Mutations at the interface of a nanobody and a GatB/YqeY domain

A glutamate on one of the target's helices stood out at the modelled binding site, where its charged side chain met both the first and the third recognition loops of a nanobody. The target was a GatB/YqeY domain-containing protein from a Caldilineaceae bacterium. All structures and effects described here came from comparing computer predictions of the interface, and none was measured.

The target sequence, possibly a single domain of the protein, was: MSIIILRERMSQDLRTAMKHRDKVAVSLLRTLMATLDNAEAVAVDHANLPKVPTTERYEVARKELTPDEIQQLLERELADRQCTRNEYVALGLTEEVTRLETEIELIAAYL

The starting nanobody was: QVQLQESGGGLVQAGGSLRLSCAASGRTLIILTMGWFRQAPGTEREFVAAINLLRGTTYYADSVKGRFTISIDKAKNTVYLQMNSLKPEDTAVYYCAAGYRLRAPSDYAYWGQGTQVTVSS

Predicted starting complex, target first:
């Protein structure tokens, strides 16, 4: 799935979640969209810049995420939440477990 | 990445039983579903059974319902397929798969190498 199609789907899902006052989905979708934006943004590494006065590097550095990169990013988000969920299960935090399960299923829908 | 290793295949007479195992290793927290697919020569890979690792929900193809049981040992990261009342049409290479949803084979990101099951009449 291309990054363009993914962003359109996430934007529509965010609007739907806001209309339904689904706070968990709104917070998650905003987090995922920010994570995608950060992954496509490339900060200039001034420490490693050669003395090469060209703008071509900056144009190439703002490249679209590939399907494989999107998958790895979403897998990381899913794994982080599964780890936290396992900890909360051991602590008996039932409401937090339910929230995390909802977030995990929402992430999985984009994989 | 996740690595999957199947075991437990072999030759069995019709009416017999086999238990397949699939051990997952590596970054297993990146997956949500594990399952079994099978492929006989000249056919497409078909769904057999799957389990959702989060909720424990199980799913079966109609052709195996009541005969096959999928289960998980979370401590060992191992999924089992208990196959009872085996028929010659169950003869296939059985593949373990892991992914995120219970969709077609194309939705599973990680695959084992397969284990042969042969059911003689």

Numbering ran sequentially along each chain and followed no antibody scheme. That glutamate, Glu75, accepted hydrogen bonds from the binder's Tyr100 and Tyr110 in CDR3 and lay against Ile30 in CDR1. Also in CDR1, the backbones of Leu29 and Ile31 hydrogen-bonded to target Gln82. In CDR2, Leu54 rested among target Arg85, Glu101, Ile104 and Glu105, while Arg55 formed salt bridges with those two glutamates. Each variant was made from the running best, initially this design, and compared with it.

The variant p.Leu32Phe/p.Thr57Ser ranked far lower. In CDR1, Leu32 had touched target Ile104, and the larger phenylalanine also reached Leu78 and Gln82. CDR2 position 57 had no stable contact before or after. The backbone hydrogen bond from binder Ile31 to Gln82 disappeared, suggesting that the ring disturbed the loop, although neither mutation was tested alone.

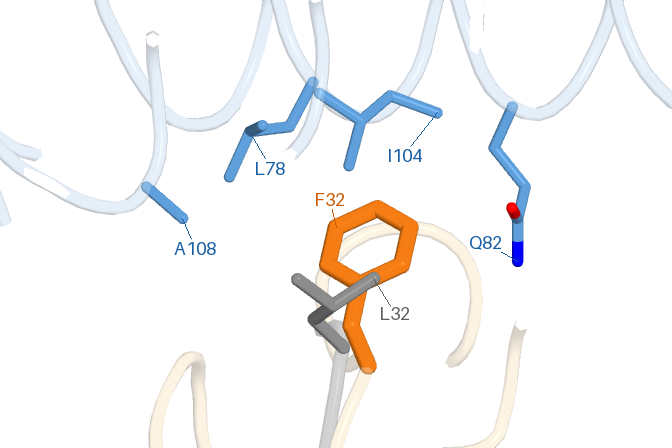
The p.Leu32Phe site, with the old side chain in gray, the new one in orange, and target Leu78, Gln82, Ile104 and Ala108 in blue. These views use one predicted model apiece and draw its polar contacts as dashes; the text goes by what most predictions agree on, which may be fewer bonds.

Changing adjacent CDR1 residues, p.Ile31Leu/p.Leu32Phe, was computed to be strongly unfavorable. The original pair had engaged target Gln82 and Ile104, but the variant could not be placed reliably on the target, leaving no new contacts to interpret.

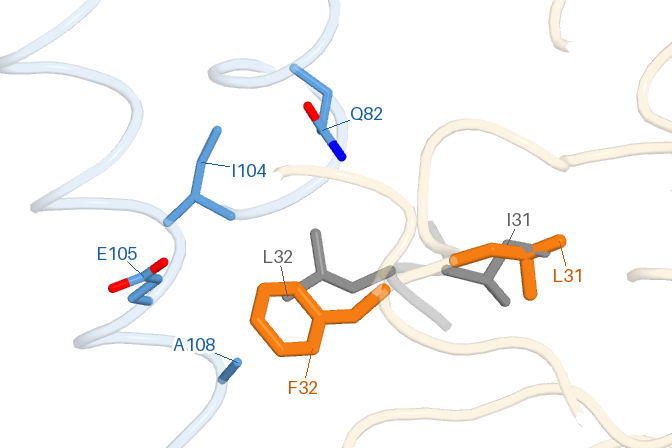
The mutations p.Ile31Leu/p.Leu32Phe with target Gln82, Ile104, Glu105 and Ala108.

On its own, p.Ile31His was expected to hurt greatly. The docking became uncertain. Since Ile31 had bonded to target Gln82 through its backbone, its branched, nonpolar side chain may have served to shape CDR1 in a way that a polar ring could not.

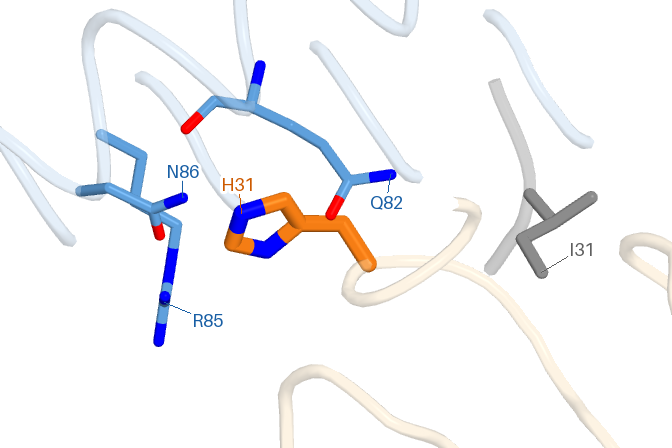
The p.Ile31His variant laid onto the earlier pose, with target Gln82, Arg85 and Asn86.

The pair p.Leu32Phe/p.Tyr110Phe ranked lower. Phe32 again spread across target Leu78, Gln82 and Ile104. In CDR3, removing the hydroxyl of Tyr110 ended its hydrogen bond to target Glu75, which gained a salt bridge with binder Arg27. This variant could not separate the effects of the two mutations.

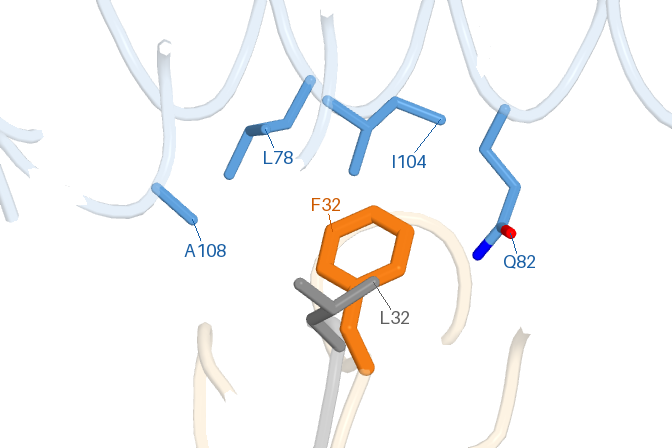
The p.Leu32Phe mutation among target Leu78, Gln82, Ile104 and Ala108.

An amide in CDR1, p.Leu32Asn, was computed to be unfavorable. Asparagine exchanged the nonpolar contact with target Ile104 for a hydrogen bond to Gln82. Binder Tyr110 lost its bond to target Glu75, while binder Arg27 and Tyr100 gained links to Glu75 and Gln71, respectively. The new polar contacts perhaps failed to repay the cost of taking an amide out of water.

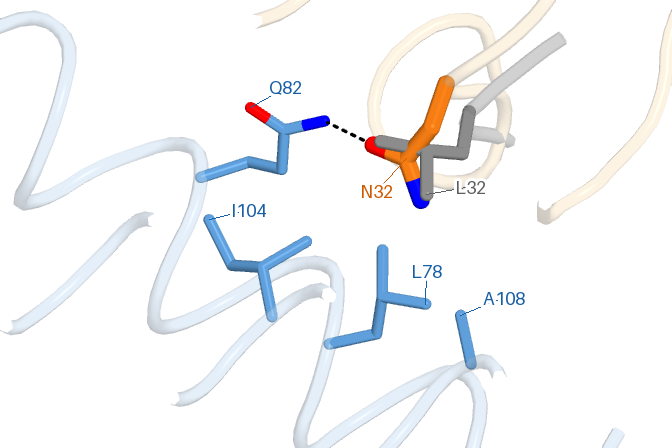
The p.Leu32Asn mutation beside target Leu78, Gln82, Ile104 and Ala108.

With p.Arg55His in CDR2, the ranking was essentially unchanged. Histidine still lay against target Glu101, and a hydrogen bond to Glu105 replaced the salt bridges to both glutamates. A polar partner thus appeared sufficient here, even without a full positive charge. Arg55 was retained.

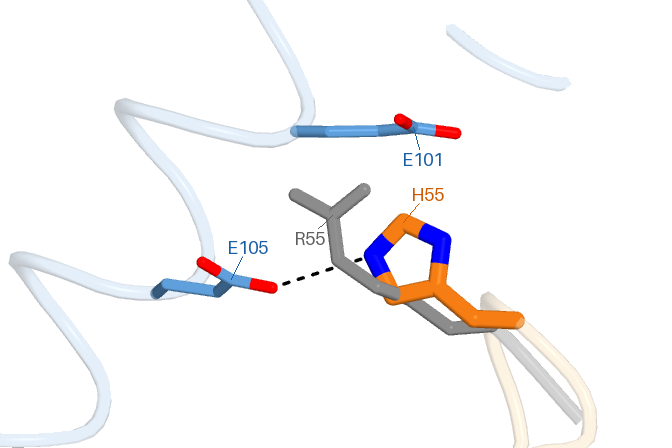
The p.Arg55His mutation with target Glu101 and Glu105.

In CDR3, p.Tyr110His was computed to be about neutral and was not carried forward. Histidine made no lasting contact with the target, so the hydrogen bond that tyrosine had given to Glu75 seemed dispensable.

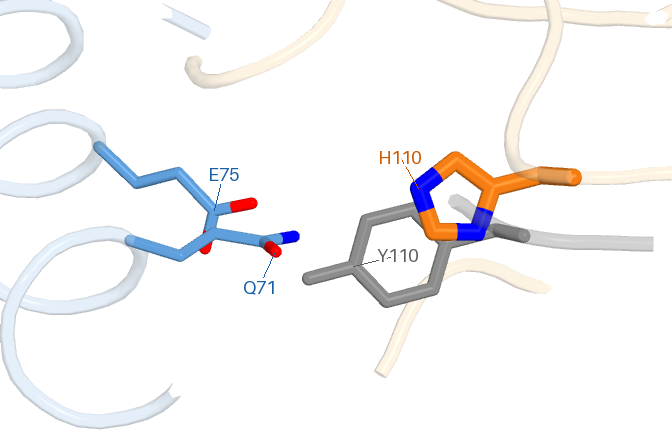
The p.Tyr110His mutation near target Gln71 and Glu75.

The combination p.Leu32Thr/p.Ala104Gly ranked higher and became the running best. Threonine touched target Leu78 instead of Ile104, and binder Leu29 and Leu54 both settled against target Gln82, although Leu54 drew away from Glu101. Binder position 104, in CDR3, had no persistent contact as either alanine or glycine. A smaller residue at 32 may have let the loops seat more closely, or glycine may have relaxed CDR3; the gain could be assigned only to the pair.

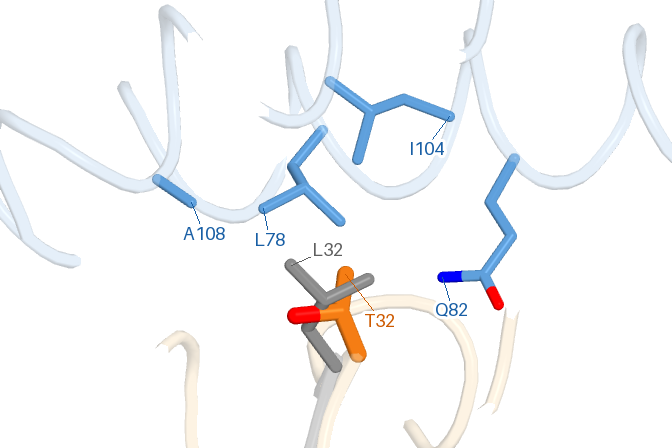
The p.Leu32Thr mutation with target Leu78, Gln82, Ile104 and Ala108.

On this new background, p.Tyr100Arg in CDR3 was expected to hurt severely. Tyrosine had hydrogen-bonded to target Glu75 while resting against it, Ala108 and Leu111. Arginine formed a salt bridge with Glu75 and touched Leu78, Ala108 and Leu111. However, binder Thr32 lost Leu78, and binder Arg101 and Tyr110 lost their bonds to Ala108 and Glu75. The charge pairing apparently did not compensate for unsettling these neighbors.

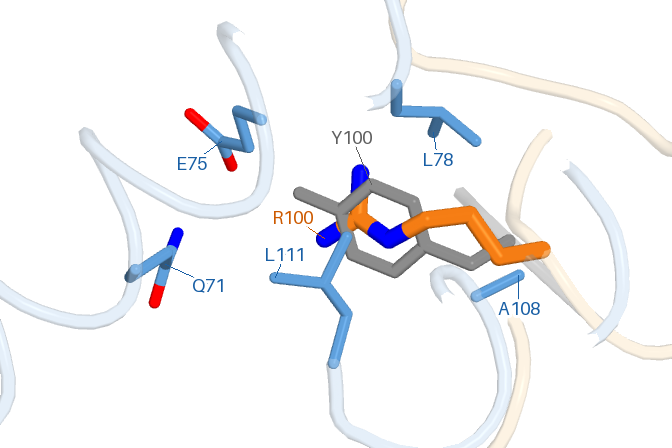
The p.Tyr100Arg mutation among target Gln71, Glu75, Leu78, Ala108 and Leu111.

Enlarging two side chains, p.Ile30Phe/p.Ala109Leu, gave a design that ranked far lower. Ile30 in CDR1 had leaned on target Glu75, whereas the binder's Ala109 in CDR3 had only grazed Gln71. No dependable arrangement emerged, so crowding at either position remained a conjecture.

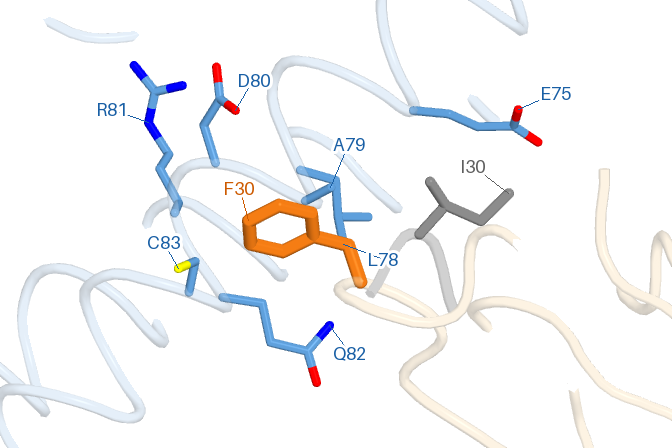
The p.Ile30Phe mutation overlaid on the earlier pose, with target residues including Glu75, Leu78, Ala79 and Gln82.

The mutation p.Tyr110Leu was computed to be highly unfavorable. Tyrosine had bonded to target Glu75, and with leucine the whole complex was poorly defined. Because histidine had earlier given up that bond without penalty, the more likely cause was the loss of a flat ring that supported CDR3.

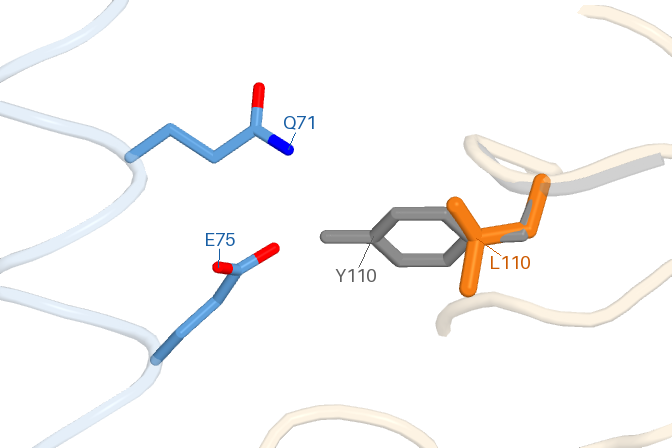
The p.Tyr110Leu variant superimposed on the earlier pose, with target Gln71 and Glu75.

Back in CDR1, p.Ile31Asn ranked far below the running best. The prediction did not settle on a trustworthy orientation, leaving the fate of the backbone bond to target Gln82 unknown. Together with the histidine result, this suggested that the loop depended on the isoleucine side chain.

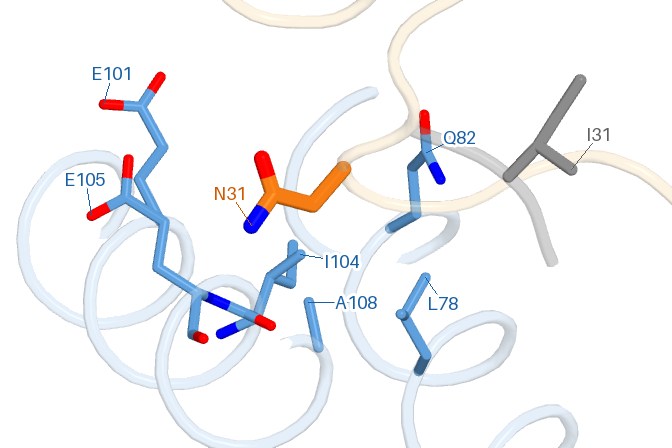
The p.Ile31Asn variant laid onto the earlier pose, with target Leu78, Gln82, Glu101, Ile104, Glu105 and Ala108.

Adding a charge to CDR3 through p.Ala109Arg was expected neither to help nor to hurt. Where alanine had brushed target Gln71, arginine lay against it and formed a salt bridge with Glu75. Binder Arg55 gained packing against target Glu105, and binder Leu29 lost its packing against Gln82. The added ion pair brought no evident net benefit, and alanine stayed.

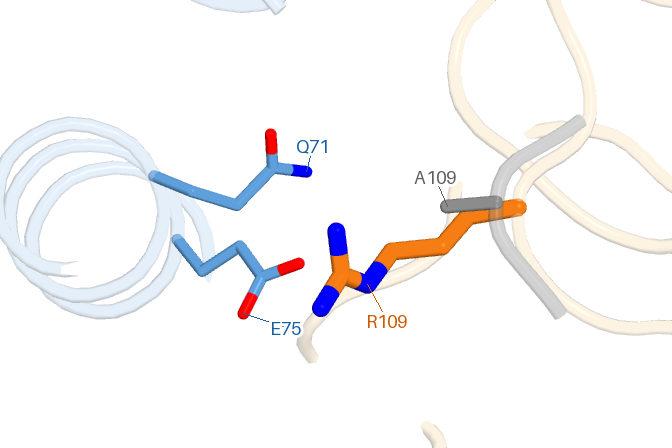
The p.Ala109Arg mutation beside target Gln71 and Glu75.

Taken alone, p.Tyr110Phe was computed to be favorable, and it joined the running best. Phenylalanine gave up the hydrogen bond and only skimmed target Glu75, which now formed a salt bridge with binder Arg27. Binder Leu54 also regained target Glu101. Keeping the ring without its hydroxyl may have preserved CDR3 while freeing Glu75 for another partner, consistent with the tolerance of histidine and the penalty for leucine. The Arg27 bridge had also appeared in lower-ranking variants, however, so it was no guarantee of improvement.

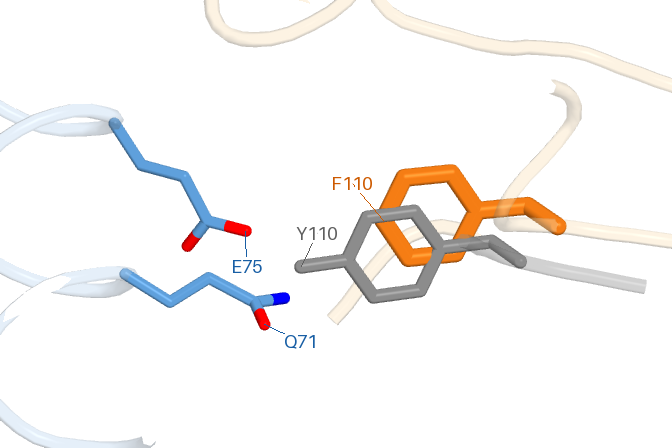
The p.Tyr110Phe mutation with target Gln71 and Glu75.

The variant p.Asn52Leu/p.Tyr100Val was expected to hurt greatly. In the running best, Asn52 of CDR2 scarcely reached target Glu105, while Tyr100 hydrogen-bonded to Gln71 and Glu75 and lay against Ala108 and Leu111. Valine offered neither the reach nor the hydroxyl of tyrosine, but with two mutations and no reliable model of the complex, the cause was unresolved.

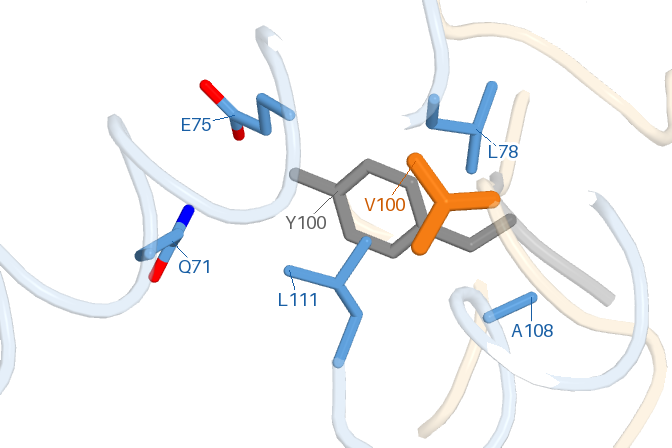
The p.Tyr100Val mutation overlaid on the earlier pose, with target Gln71, Glu75, Leu78, Ala108 and Leu111.

An acidic residue in CDR2, p.Leu54Asp, ranked much lower. Leucine had nestled among target Gln82, Arg85, Glu101 and Ile104, with its backbone bonded to Arg85. The variant had no well-defined placement. Aspartate plausibly removed nonpolar packing while bringing a negative charge close to the target's glutamates.

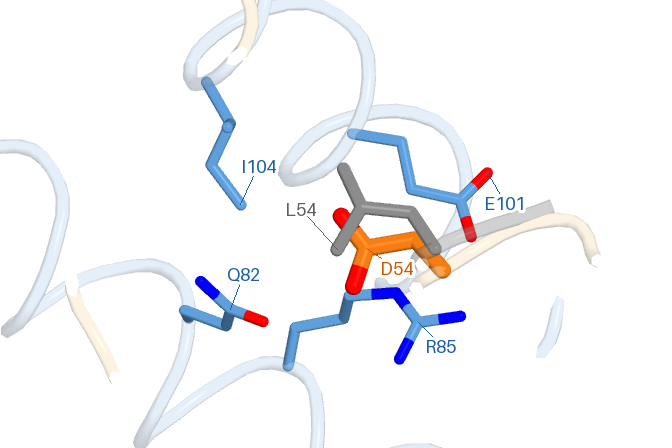
The p.Leu54Asp variant superimposed on the earlier pose, with target Gln82, Arg85, Glu101 and Ile104.

Together, p.Ile30Leu/p.Tyr100His were computed to be strongly unfavorable. Leu30 kept the contact with target Glu75. His100 retained Glu75 and Leu111 but no longer reached Gln71 or Ala108. The binder also lost its Arg27 salt bridge and the contact of Leu54 with target Glu101. The shorter side chain at 100 was a plausible cause, though a contribution from position 30 could not be excluded.

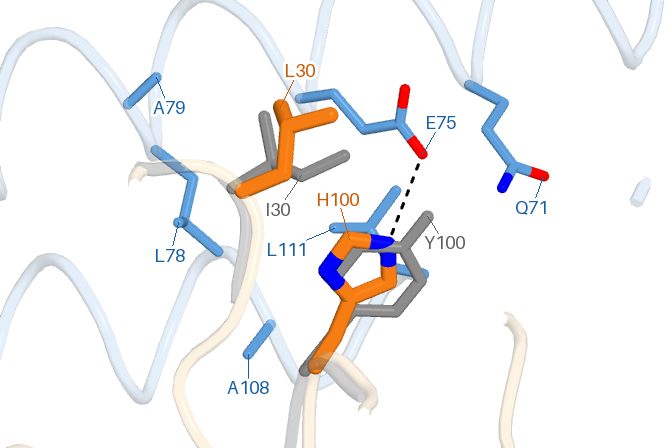
The mutations p.Ile30Leu/p.Tyr100His with target Gln71, Glu75, Leu78, Ala79, Ala108 and Leu111.

With p.Arg55Phe, the design ranked far lower. The ring lay against target Glu101 and Glu105 but could not replace the salt bridge to Glu105. Packing also lapsed between binder Leu54 and target Gln82, and between binder Arg101 and target Ala108. Given the earlier tolerance of histidine, this acidic patch seemed to need a hydrogen-bond donor.

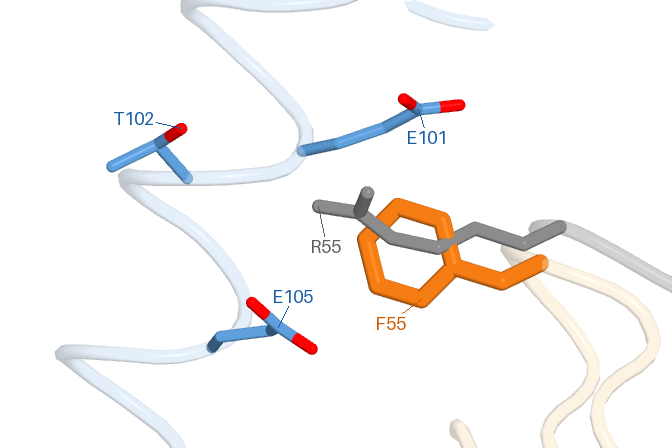
The p.Arg55Phe mutation near target Glu101, Thr102 and Glu105.

Removing a hydroxyl in CDR3, p.Tyr100Phe, was expected to hurt severely. The ring still rested against target Glu75, Ala108 and Leu111, but the hydrogen bonds to Gln71 and Glu75 were gone. Binder Leu54 and Arg101 also lost packing against target Glu101 and Ala108, respectively. The hydroxyl therefore appeared to anchor this position, whereas the same deletion had been favorable at 110.

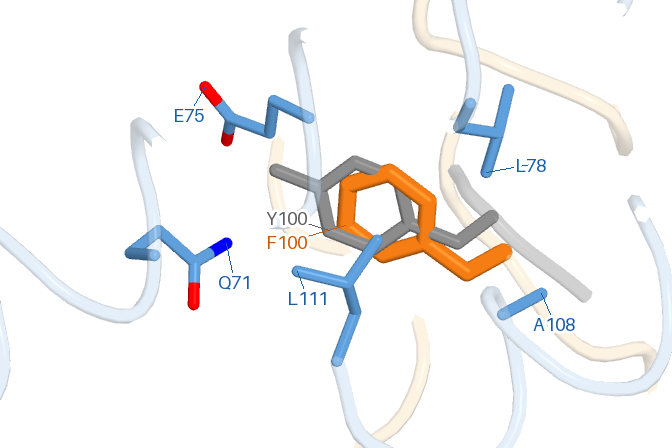
The p.Tyr100Phe mutation among target Gln71, Glu75, Leu78, Ala108 and Leu111.

The best design overall carried p.Leu32Thr/p.Ala104Gly/p.Tyr110Phe. It ranked far higher than the starting nanobody, and its interface was predicted with confidence, although framework Lys74 lay near the like-charged target Arg85.

Its sequence was: QVQLQESGGGLVQAGGSLRLSCAASGRTLIITTMGWFRQAPGTEREFVAAINLLRGTTYYADSVKGRFTISIDKAKNTVYLQMNSLKPEDTAVYYCAAGYRLRGPSDYAFWGQGTQVTVSS

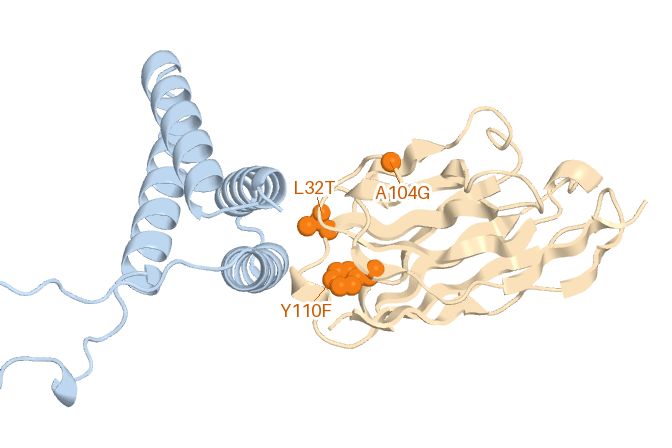
The final complex, with the target in pale blue, the binder in pale orange, and the side chains that differ from the start as orange spheres.

The predictions favored a binder that combined nonpolar packing with well-placed hydrogen bonds along the target's helices. In CDR1, this meant Leu29 against target Ala79, Gln82 and Cys83, Arg27 and Ile30 at Glu75, and the backbones of Leu29 and Ile31 bonded to Gln82. A small threonine at 32, facing target Leu78, was favored in company with glycine at binder position 104. In CDR2, the preference was for nonpolar leucine at 54 and a donor, arginine or histidine, at 55 opposite target Glu101 and Glu105. In CDR3, it was for tyrosine at 100, with both ring and hydroxyl, and a ring at 110, preferably phenylalanine, while Arg101 held the target backbone at Ala108 and Leu111.

The predictions disfavored replacing binder Ile31 or Tyr100, as well as asparagine at 32, aspartate at 54, phenylalanine at 55 and leucine at 110. Every combination containing phenylalanine at 30 or 32 also ranked lower. Extra contacts, including new salt bridges to target Glu75, were not in themselves enough to improve the predicted binding.